How can a small protein cover exposed hydrophobic side chains while accommodating the charges around them? That is the problem posed by this site on the putative transcriptional regulatory protein pdtaR from Fundidesulfovibrio, where nonpolar residues lie among acids and lysines.

Target sequence, possibly a single domain: MSARVMIVEDEVIAAMATEKMLRKLGYEVCGNVTSGEEALALSEALCPDIVIMDIRLDGQLDGIDTSLKIKELCEAEVVFVSAYCDDKTRSRAQAANPRAFVSKPLDIYQLKSILGDSPVACH

Starting design, a 66-residue minibinder with three helices: SYHERLFRRVKSEEDVEEFEEKMDEYFREMRKRFEDDEEYSKFLEEFYKELKEMLEEFEEIIKRRQ

This is the structural model for those sequences.
Amino acid sequence: MSARVMIVEDEVIAAMATEKMLRKLGYEVCGNVTSGEEALALSEALCPDIVIMDIRLDGQLDGIDTSLKIKELCEAEVVFVSAYCDDKTRSRAQAANPRAFVSKPLDIYQLKSILGDSPVACH
Amino acid sequence: SYHERLFRRVKSEEDVEEFEEKMDEYFREMRKRFEDDEEYSKFLEEFYKELKEMLEEFEEIIKRRQ
């Protein structure tokens, strides 16, 4: 089985780009949602292996708060993506113990570096 | 689906223009960053074409409502 990745991203261009890149690398995209609330519901049902999480999200939860709640539900690893953040937000993100923290726009080489080289062969 | 997400956000000609500005900004940056990477540049152009086609479909729907 390939690693199952959930995308949490409210911008259409970024969400499409991320999904296309993950599929090109051989990962399974098990969810693609726009809010922290949807991410929590889906994580409880599916428990993804990896979550690509935008720090800014539609709704009341930001991505950092969402990641902390997801880790209470399952052992998903979180990769934060951010267009801009100040030092306080960066510190909050790092304190949430993410697998990685990267700047938008995300590219396929960053994803490959973060997630590894052989996603299909590992299952 | 992405069609559903885009349809919720793009309901007027002003929304189409705003989305196109975001597309142009994203692809301008990515094209410049990867201009020497032929394979990735091809991926970017296919992605741009897909987005443009989706947006043109919504623009036609919006115009038919007028």
């Amino acid at each position: 089985m390939s690693a199952r990745v959930m995308i949490v991203e409210d911008e259409v261009i970024a969400a499409m780009a991320t999904e296309k890149m993950l599929r090109k690398l051989g990962y399974e995209v098990c969810g693609n949602v726009t809010s922290g609330e949807e991410a929590l519901a889906l994580s409880e049902a599916l428990c993804p292996d990896i979550v690509i999480m935008d720090i800014r999200l539609d709704g009341q939860l930001d991505g950092i708060d969402t990641s902390l709640k997801i880790k209470e539900l399952c052992e998903a690893e979180v990769v934060f993506v951010s267009a801009y953040c100040d030092d306080k937000t960066r510190s909050r993100a790092q304190a949430a113990n993410p697998r990685a923290f990267v700047s938008k726009p995300l590219d396929i080489y960053q994803l490959k570096s973060i997630l590894g080289d052989s996603p299909v062969a590992c299952h | 689906s992405y069609h559903e997400r885009l349809f919720r956000r793009v309901k007027s000609e002003e929304d189409v223009e705003e989305f196109e500005e975001k597309m142009d900004e994203y692809f301008r940056e990515m094209r410049k960053r990867f201009e020497d990477d032929e394979e990735y540049s091809k991926f970017l152009e296919e992605f741009y074409k897909e987005l443009k086609e989706m947006l043109e479909e919504f623009e036609e729907i919006i115009k038919r409502r007028q």

All structures are predicted, and changes in binding are judged by a computed interface score rather than by experiment. Each candidate makes substitutions in the reference, the best binder design so far.

## Candidate 1

Problem: Binder Phe47, on helix 3, rests against target Ile13, Met16, Ala17 and Lys20. What does p.Phe47Trp do?

Solution: It is expected to hurt, so the starting design remains the reference. Tryptophan keeps these contacts except Ile13, while binder Tyr2 loses its hydrogen bonds to target Ala15 and Glu19. The larger ring may shift how the binder sits.

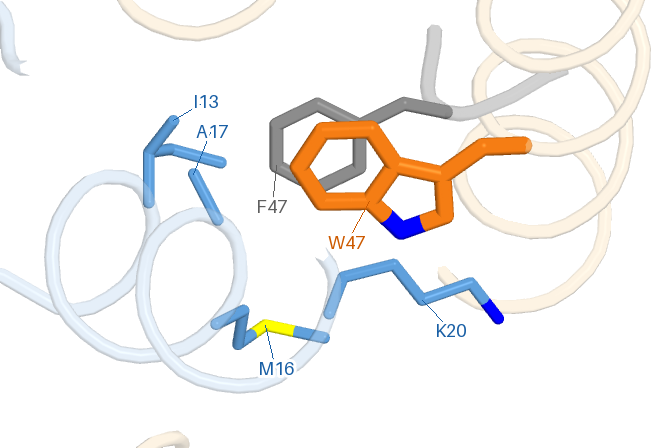
Binder p.Phe47Trp, with the old side chain gray, the new one orange, and target Ile13, Met16, Ala17 and Lys20 blue. In every panel, a dashed line is a polar contact in that particular model; the discussion ignores those that don't recur across predictions.

## Candidate 2

Problem: Binder Glu17, on helix 2, has no consistent partner on the target. How does p.Glu17Gln fare?

Solution: The score is essentially unchanged, and the reference stands. Glutamine finds no partner either, which probably explains why removing the charge matters little.

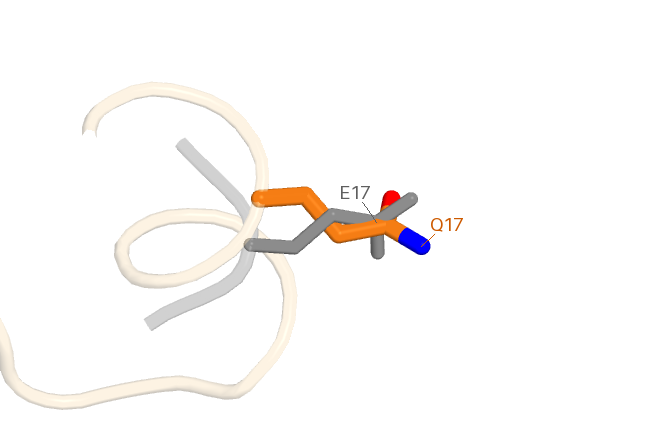
Binder p.Glu17Gln, with no target residue near enough to draw.

## Candidate 3

Problem: Binder Leu51, on helix 3, lies against target Ile13 and Met16. What follows from p.Leu51Lys?

Solution: The substitution is computed to be unfavorable and is dropped. Lysine makes no lasting contact, and binder Tyr2 and Arg5 lose hydrogen bonds to target Asn32. A flexible, charged side chain probably fits this nonpolar patch poorly.

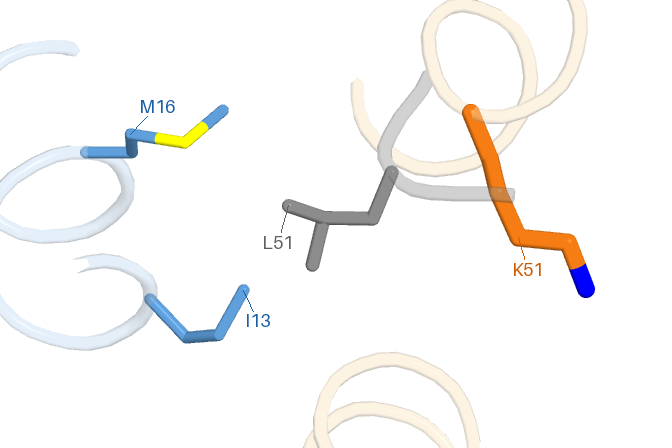
Binder p.Leu51Lys beside target Ile13 and Met16.

## Candidate 4

Problem: Binder Tyr26, on helix 2, spans target Ile13 and Pro105. What happens when p.Tyr26Phe removes its hydroxyl?

Solution: The candidate is inferior by the score, so tyrosine stays. Phenylalanine touches the same residues, and although binder Tyr2 no longer rests on target Asn32, the contacts offer no clear explanation.

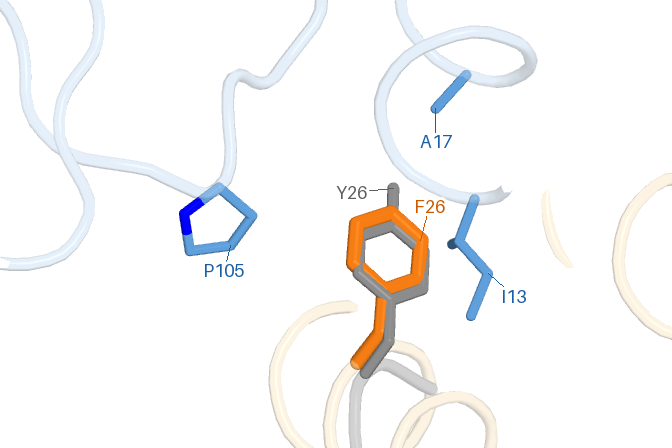
Binder p.Tyr26Phe with target Ile13, Ala17 and Pro105.

## Candidate 5

Problem: Binder Arg5, on helix 1, touches target Val12 and Thr34 and hydrogen-bonds to Asn32. Binder Met30, on helix 2, meets target Pro105 and Asp107. How do p.Arg5Val and p.Met30Trp fare together?

Solution: The pair is expected to hurt and is discarded. Valine falls out of contact, while tryptophan trades the loop residues for target Ala17. Lost hydrogen bonds, added bulk or both could be responsible.

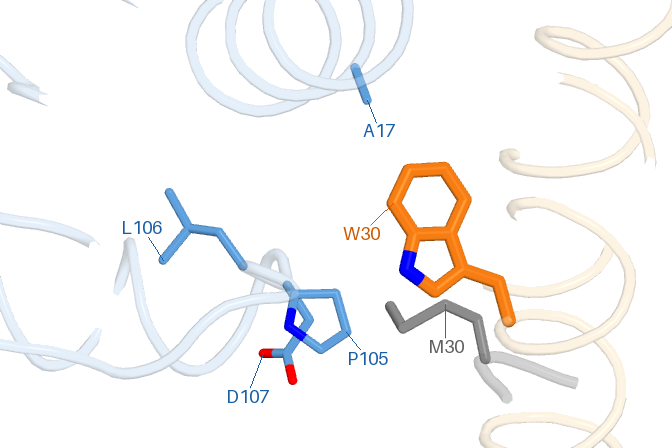
Binder p.Met30Trp with target Ala17, Pro105, Leu106 and Asp107.

## Candidate 6

Problem: Binder Arg9, on helix 1, hydrogen-bonds to the backbone of target Asp10. Binder Phe43, on helix 3, leans on target Lys20 and Met21. What comes of p.Arg9Lys with p.Phe43Met?

Solution: Superior by the score, this candidate becomes the reference. Lysine only grazes target Asp10, while methionine settles against target Lys24, as does binder Glu39. A flexible methionine may suit this surface better than a rigid ring, but neither substitution can be credited alone.

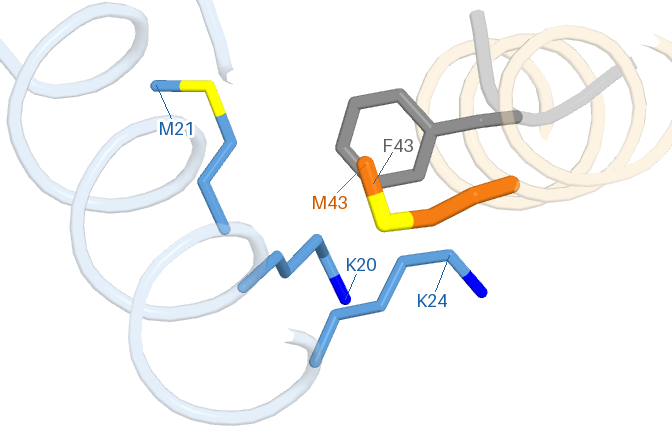
Binder p.Phe43Met beside target Lys20, Met21 and Lys24.

## Candidate 7

Problem: Binder Glu50, on helix 3, touches target Met16 and forms a salt bridge with Lys20. What does p.Glu50Gln do?

Solution: It is computed to be neutral and is not adopted. Glutamine still touches target Met16 and now hydrogen-bonds to Lys20, suggesting that an uncharged polar partner is enough for this lysine.

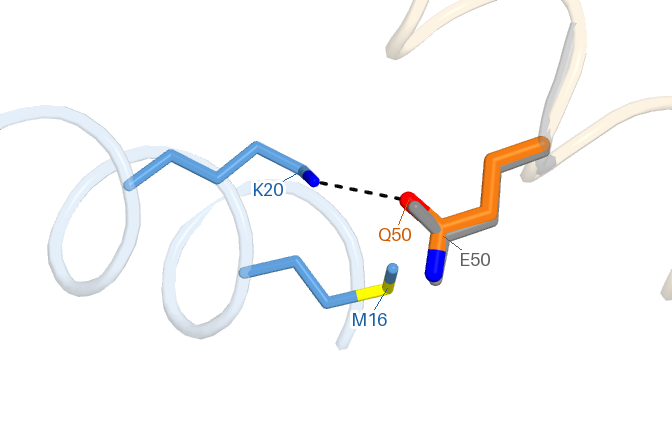
Binder p.Glu50Gln with target Met16 and Lys20.

## Candidate 8

Problem: Binder Lys9 makes only a glancing contact with target Asp10. What is the effect of reversing its charge with p.Lys9Glu?

Solution: The reversal is computed to be unfavorable, and lysine stays. Glutamate merely brushes target Asp10 and Val12. Repulsion from target Asp10 and nearby Asp58 is a plausible cause, since charges interact without touching.

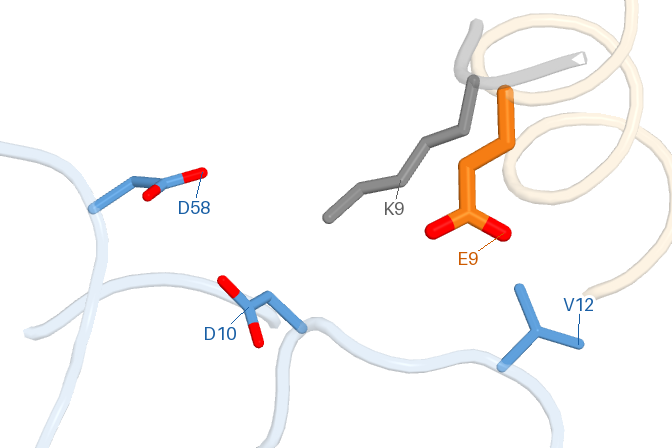
Binder p.Lys9Glu near target Asp10, Val12 and Asp58.

## Candidate 9

Problem: On binder helix 2, Phe19 touches target Ile13, and Phe34 touches target Asp107 and Tyr109. How does p.Phe19Met with p.Phe34Ile compare?

Solution: The score is about level, so the reference holds. Methionine keeps target Ile13, and isoleucine keeps Tyr109 but leaves Asp107. Neither position appears to require an aromatic ring, though opposing effects could cancel.

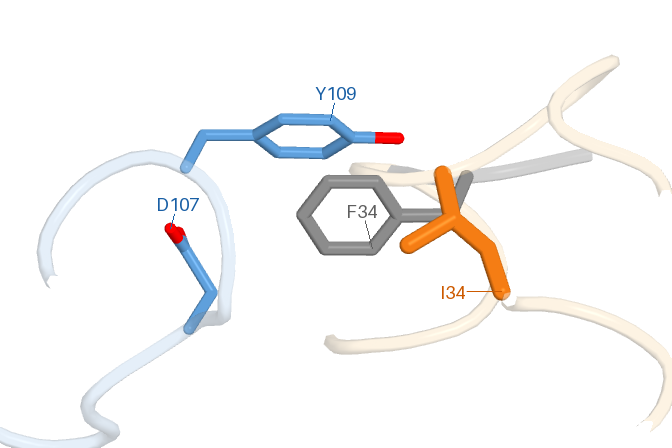
Binder p.Phe34Ile beside target Asp107 and Tyr109.

## Candidate 10

Problem: Binder Arg33, on helix 2, forms a salt bridge with target Asp107, and binder Leu51 covers target Ile13 and Met16. What results from p.Arg33Leu with p.Leu51Ala?

Solution: The pair is expected to hurt greatly and is rejected. The salt bridge disappears, the new leucine just skims target Pro105, and alanine scarcely reaches Ile13 and Met16. A new salt bridge from binder Lys9 to target Asp58 does not compensate. Lost charge pairing and lost nonpolar cover may both contribute, in unknown shares.

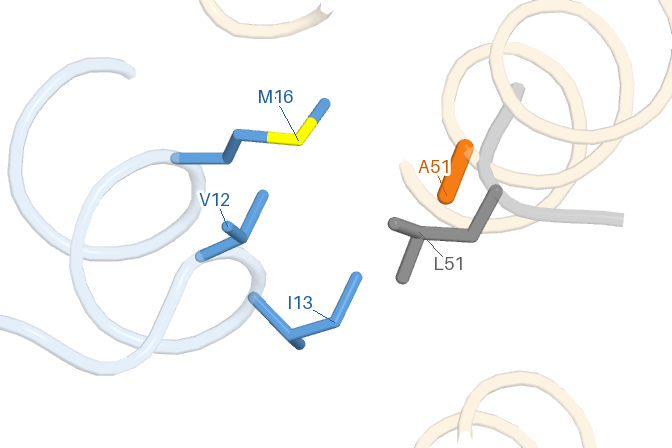
Binder p.Leu51Ala with target Val12, Ile13 and Met16.

## Candidate 11

Problem: Binder Tyr2, on helix 1, lies on target Ala15 and Met16 and hydrogen-bonds to Glu19 and Asn32. Binder Glu50 meets target Met16 and Lys20. What do p.Tyr2Phe and p.Glu50Asp do together?

Solution: Little change is computed, and neither is retained. Phenylalanine lacks the hydrogen bonds but touches the same residues. Aspartate keeps the salt bridge to target Lys20 while losing Met16. The ring at binder position 2 may matter more than its hydroxyl.

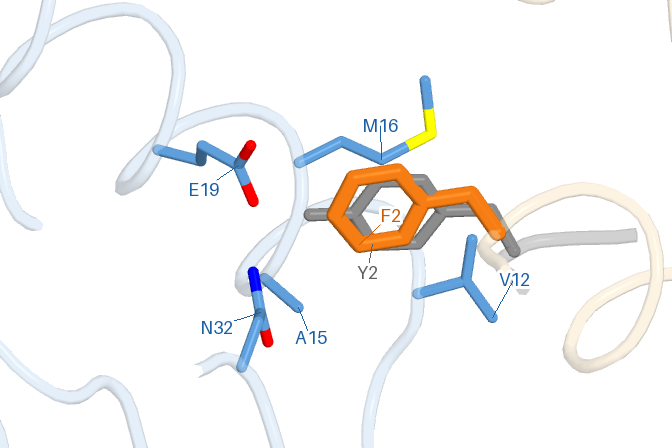
Binder p.Tyr2Phe among target Val12, Ala15, Met16, Glu19 and Asn32.

## Candidate 12

Problem: Binder Leu51 sits against target Ile13 and Met16. How does its isomer fare in p.Leu51Ile?

Solution: Isoleucine is inferior by the score, so leucine remains. The contacts are unchanged and do not explain the result. Branching next to the backbone may give a poorer fit or suit the helix less well.

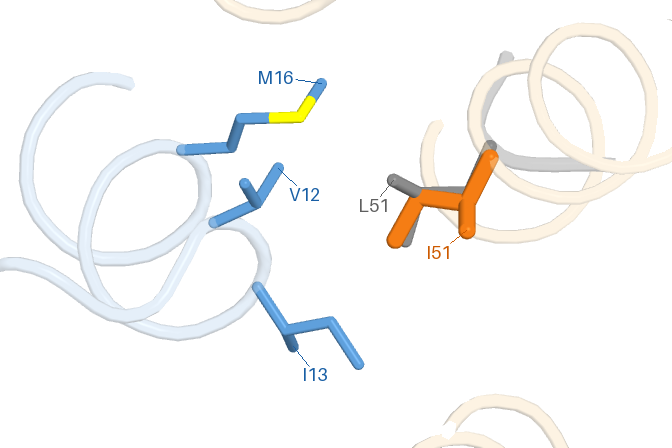
Binder p.Leu51Ile near target Val12, Ile13 and Met16.

## Candidate 13

Problem: With p.Leu51Trp, an aromatic side chain replaces the binder leucine facing target Ile13 and Met16. What is the outcome?

Solution: It is computed to be strongly unfavorable and is set aside. Tryptophan keeps those partners and adds target Ala17, but binder Tyr26 leaves target Pro105, and binder Glu39 loses its salt bridge to target Lys24. The extra bulk probably displaces other parts of the interface.

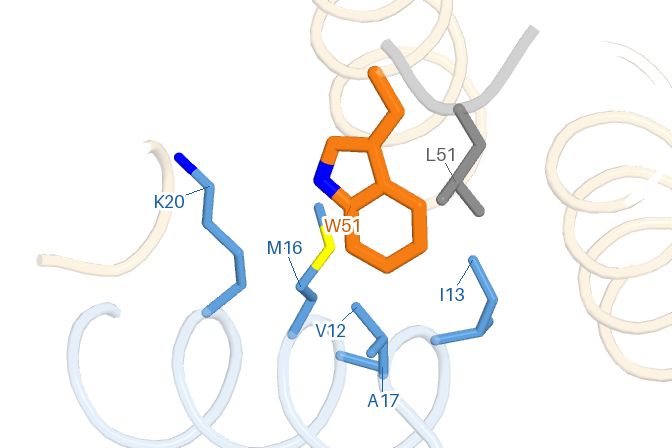
Binder p.Leu51Trp among target Val12, Ile13, Met16, Ala17 and Lys20.

## Candidate 14

Problem: Binder Phe34, near the end of helix 2, contacts target Asp107 and Tyr109. What does p.Phe34Leu do?

Solution: It is expected to help and is carried into a new reference. Leucine touches only target Tyr109, which loses its hydrogen bond to binder Asp37. These losses do not explain the gain, though a smaller side chain may fit more easily beside the target's ring.

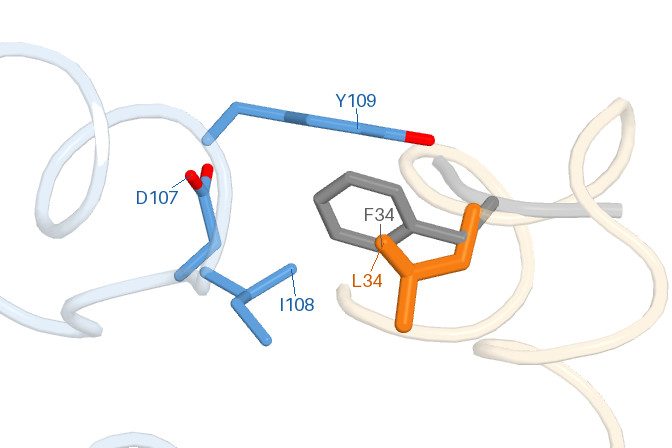
Binder p.Phe34Leu with target Asp107, Ile108 and Tyr109.

## Candidate 15

Problem: Binder Phe47 covers target Ile13, Met16, Ala17 and Lys20, and binder Glu50 also meets that methionine and lysine. How does p.Phe47Leu with p.Glu50Gln fare?

Solution: It roughly ties with the reference, which stays. Leucine gives up target Ile13, and glutamine retains only Lys20, through a hydrogen bond. Meanwhile, binder Met43 reaches target Lys20, Met21 and Ile108, perhaps making up for its smaller neighbor.

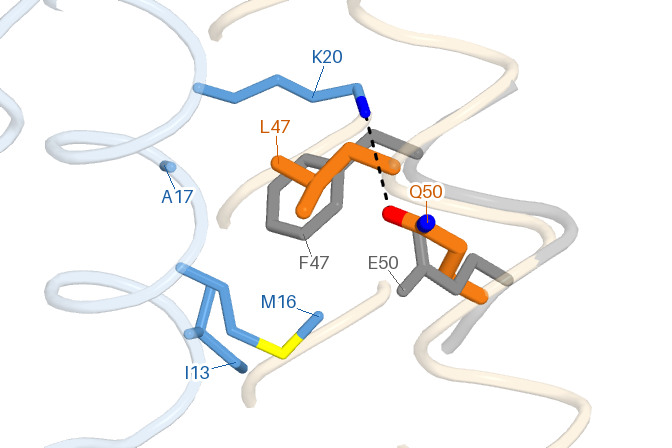
Binder p.Phe47Leu and p.Glu50Gln with target Ile13, Met16, Ala17 and Lys20.

## Candidate 16

Problem: Binder Lys22, on helix 2, grazes target Ile13, while binder Glu50 touches target Met16 and pairs with Lys20. What follows from p.Lys22Arg with p.Glu50Gln?

Solution: The pair is expected to make little difference and is not kept. Arginine gains a salt bridge to target Glu11, and glutamine keeps Met16 while hydrogen-bonding to Lys20. The new bridge may add little because surface charges are already well served by water.

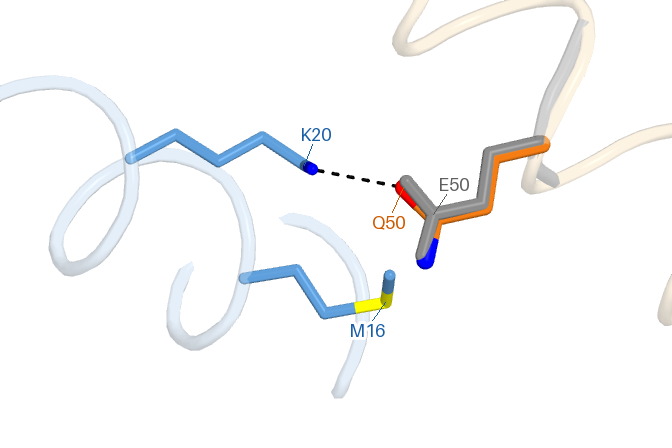
Binder p.Glu50Gln beside target Met16 and Lys20.

## Candidate 17

Problem: On binder helix 2, Phe19 rests on target Ile13, and Glu29 just reaches target Pro105. What comes of p.Phe19Tyr with p.Glu29Met?

Solution: By the score, the candidate is about equal to the reference and does not replace it. Tyrosine adds hydrogen bonds to target Glu11 and the Ile13 backbone, and methionine lies against Pro105. The cost of removing water from polar groups may offset these gains.

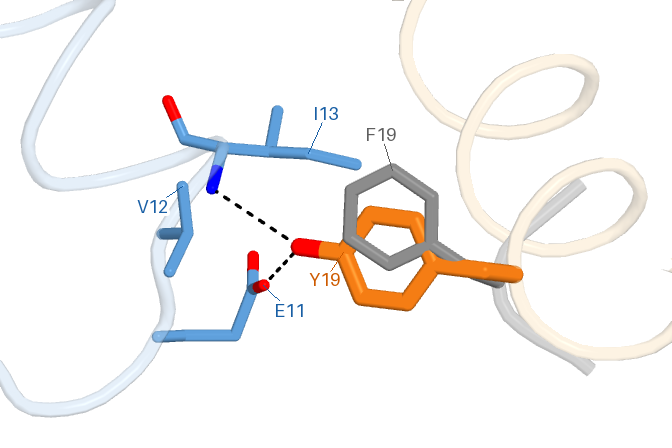
Binder p.Phe19Tyr with target Glu11, Val12 and Ile13.

## What the predictions favor

The best design is candidate 14, which carries p.Arg9Lys, p.Phe34Leu and p.Phe43Met. It is far superior to the starting design by the score, and its interface is predicted with confidence.

Final sequence: SYHERLFRKVKSEEDVEEFEEKMDEYFREMRKRLEDDEEYSKMLEEFYKELKEMLEEFEEIIKRRQ

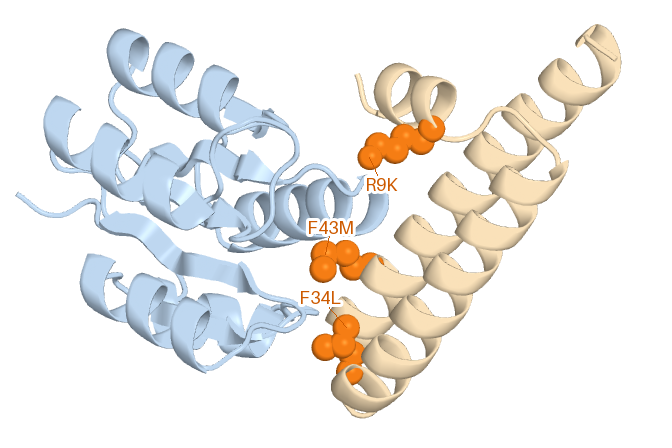
The whole final complex, with the target pale blue, the binder pale orange and the substituted side chains as orange spheres.

The predictions favor closely fitted nonpolar cover over target Ile13 and Met16, supplied by binder Phe19, Met23, Tyr26, Phe47, Leu51 and Met54. Position 51 appears especially selective: leucine is preferred to lysine, isoleucine and above all tryptophan. Tyrosine is preferred to phenylalanine at 26, and position 47 accepts leucine, at least alongside glutamine at 50.

Around this center, the favored binder has leucine at 34 against target Tyr109, and methionine at 43 against target Lys24 in combination with lysine at 9. It retains binder Arg5 at target Asn32, binder Met30 at target Pro105, and salt bridges from binder Arg33 and Glu39 to target Asp107 and Lys24, respectively. Binder position 50 can offer target Lys20 either an acid or an amide, and position 2 appears to tolerate either tyrosine or phenylalanine.

The predictions argue against tryptophan at binder position 47 and glutamate at 9. They also disfavor p.Arg5Val with p.Met30Trp and, strongly, p.Arg33Leu with p.Leu51Ala. On this surface, side chains of suitable shape and charge appear to matter more than extra contacts.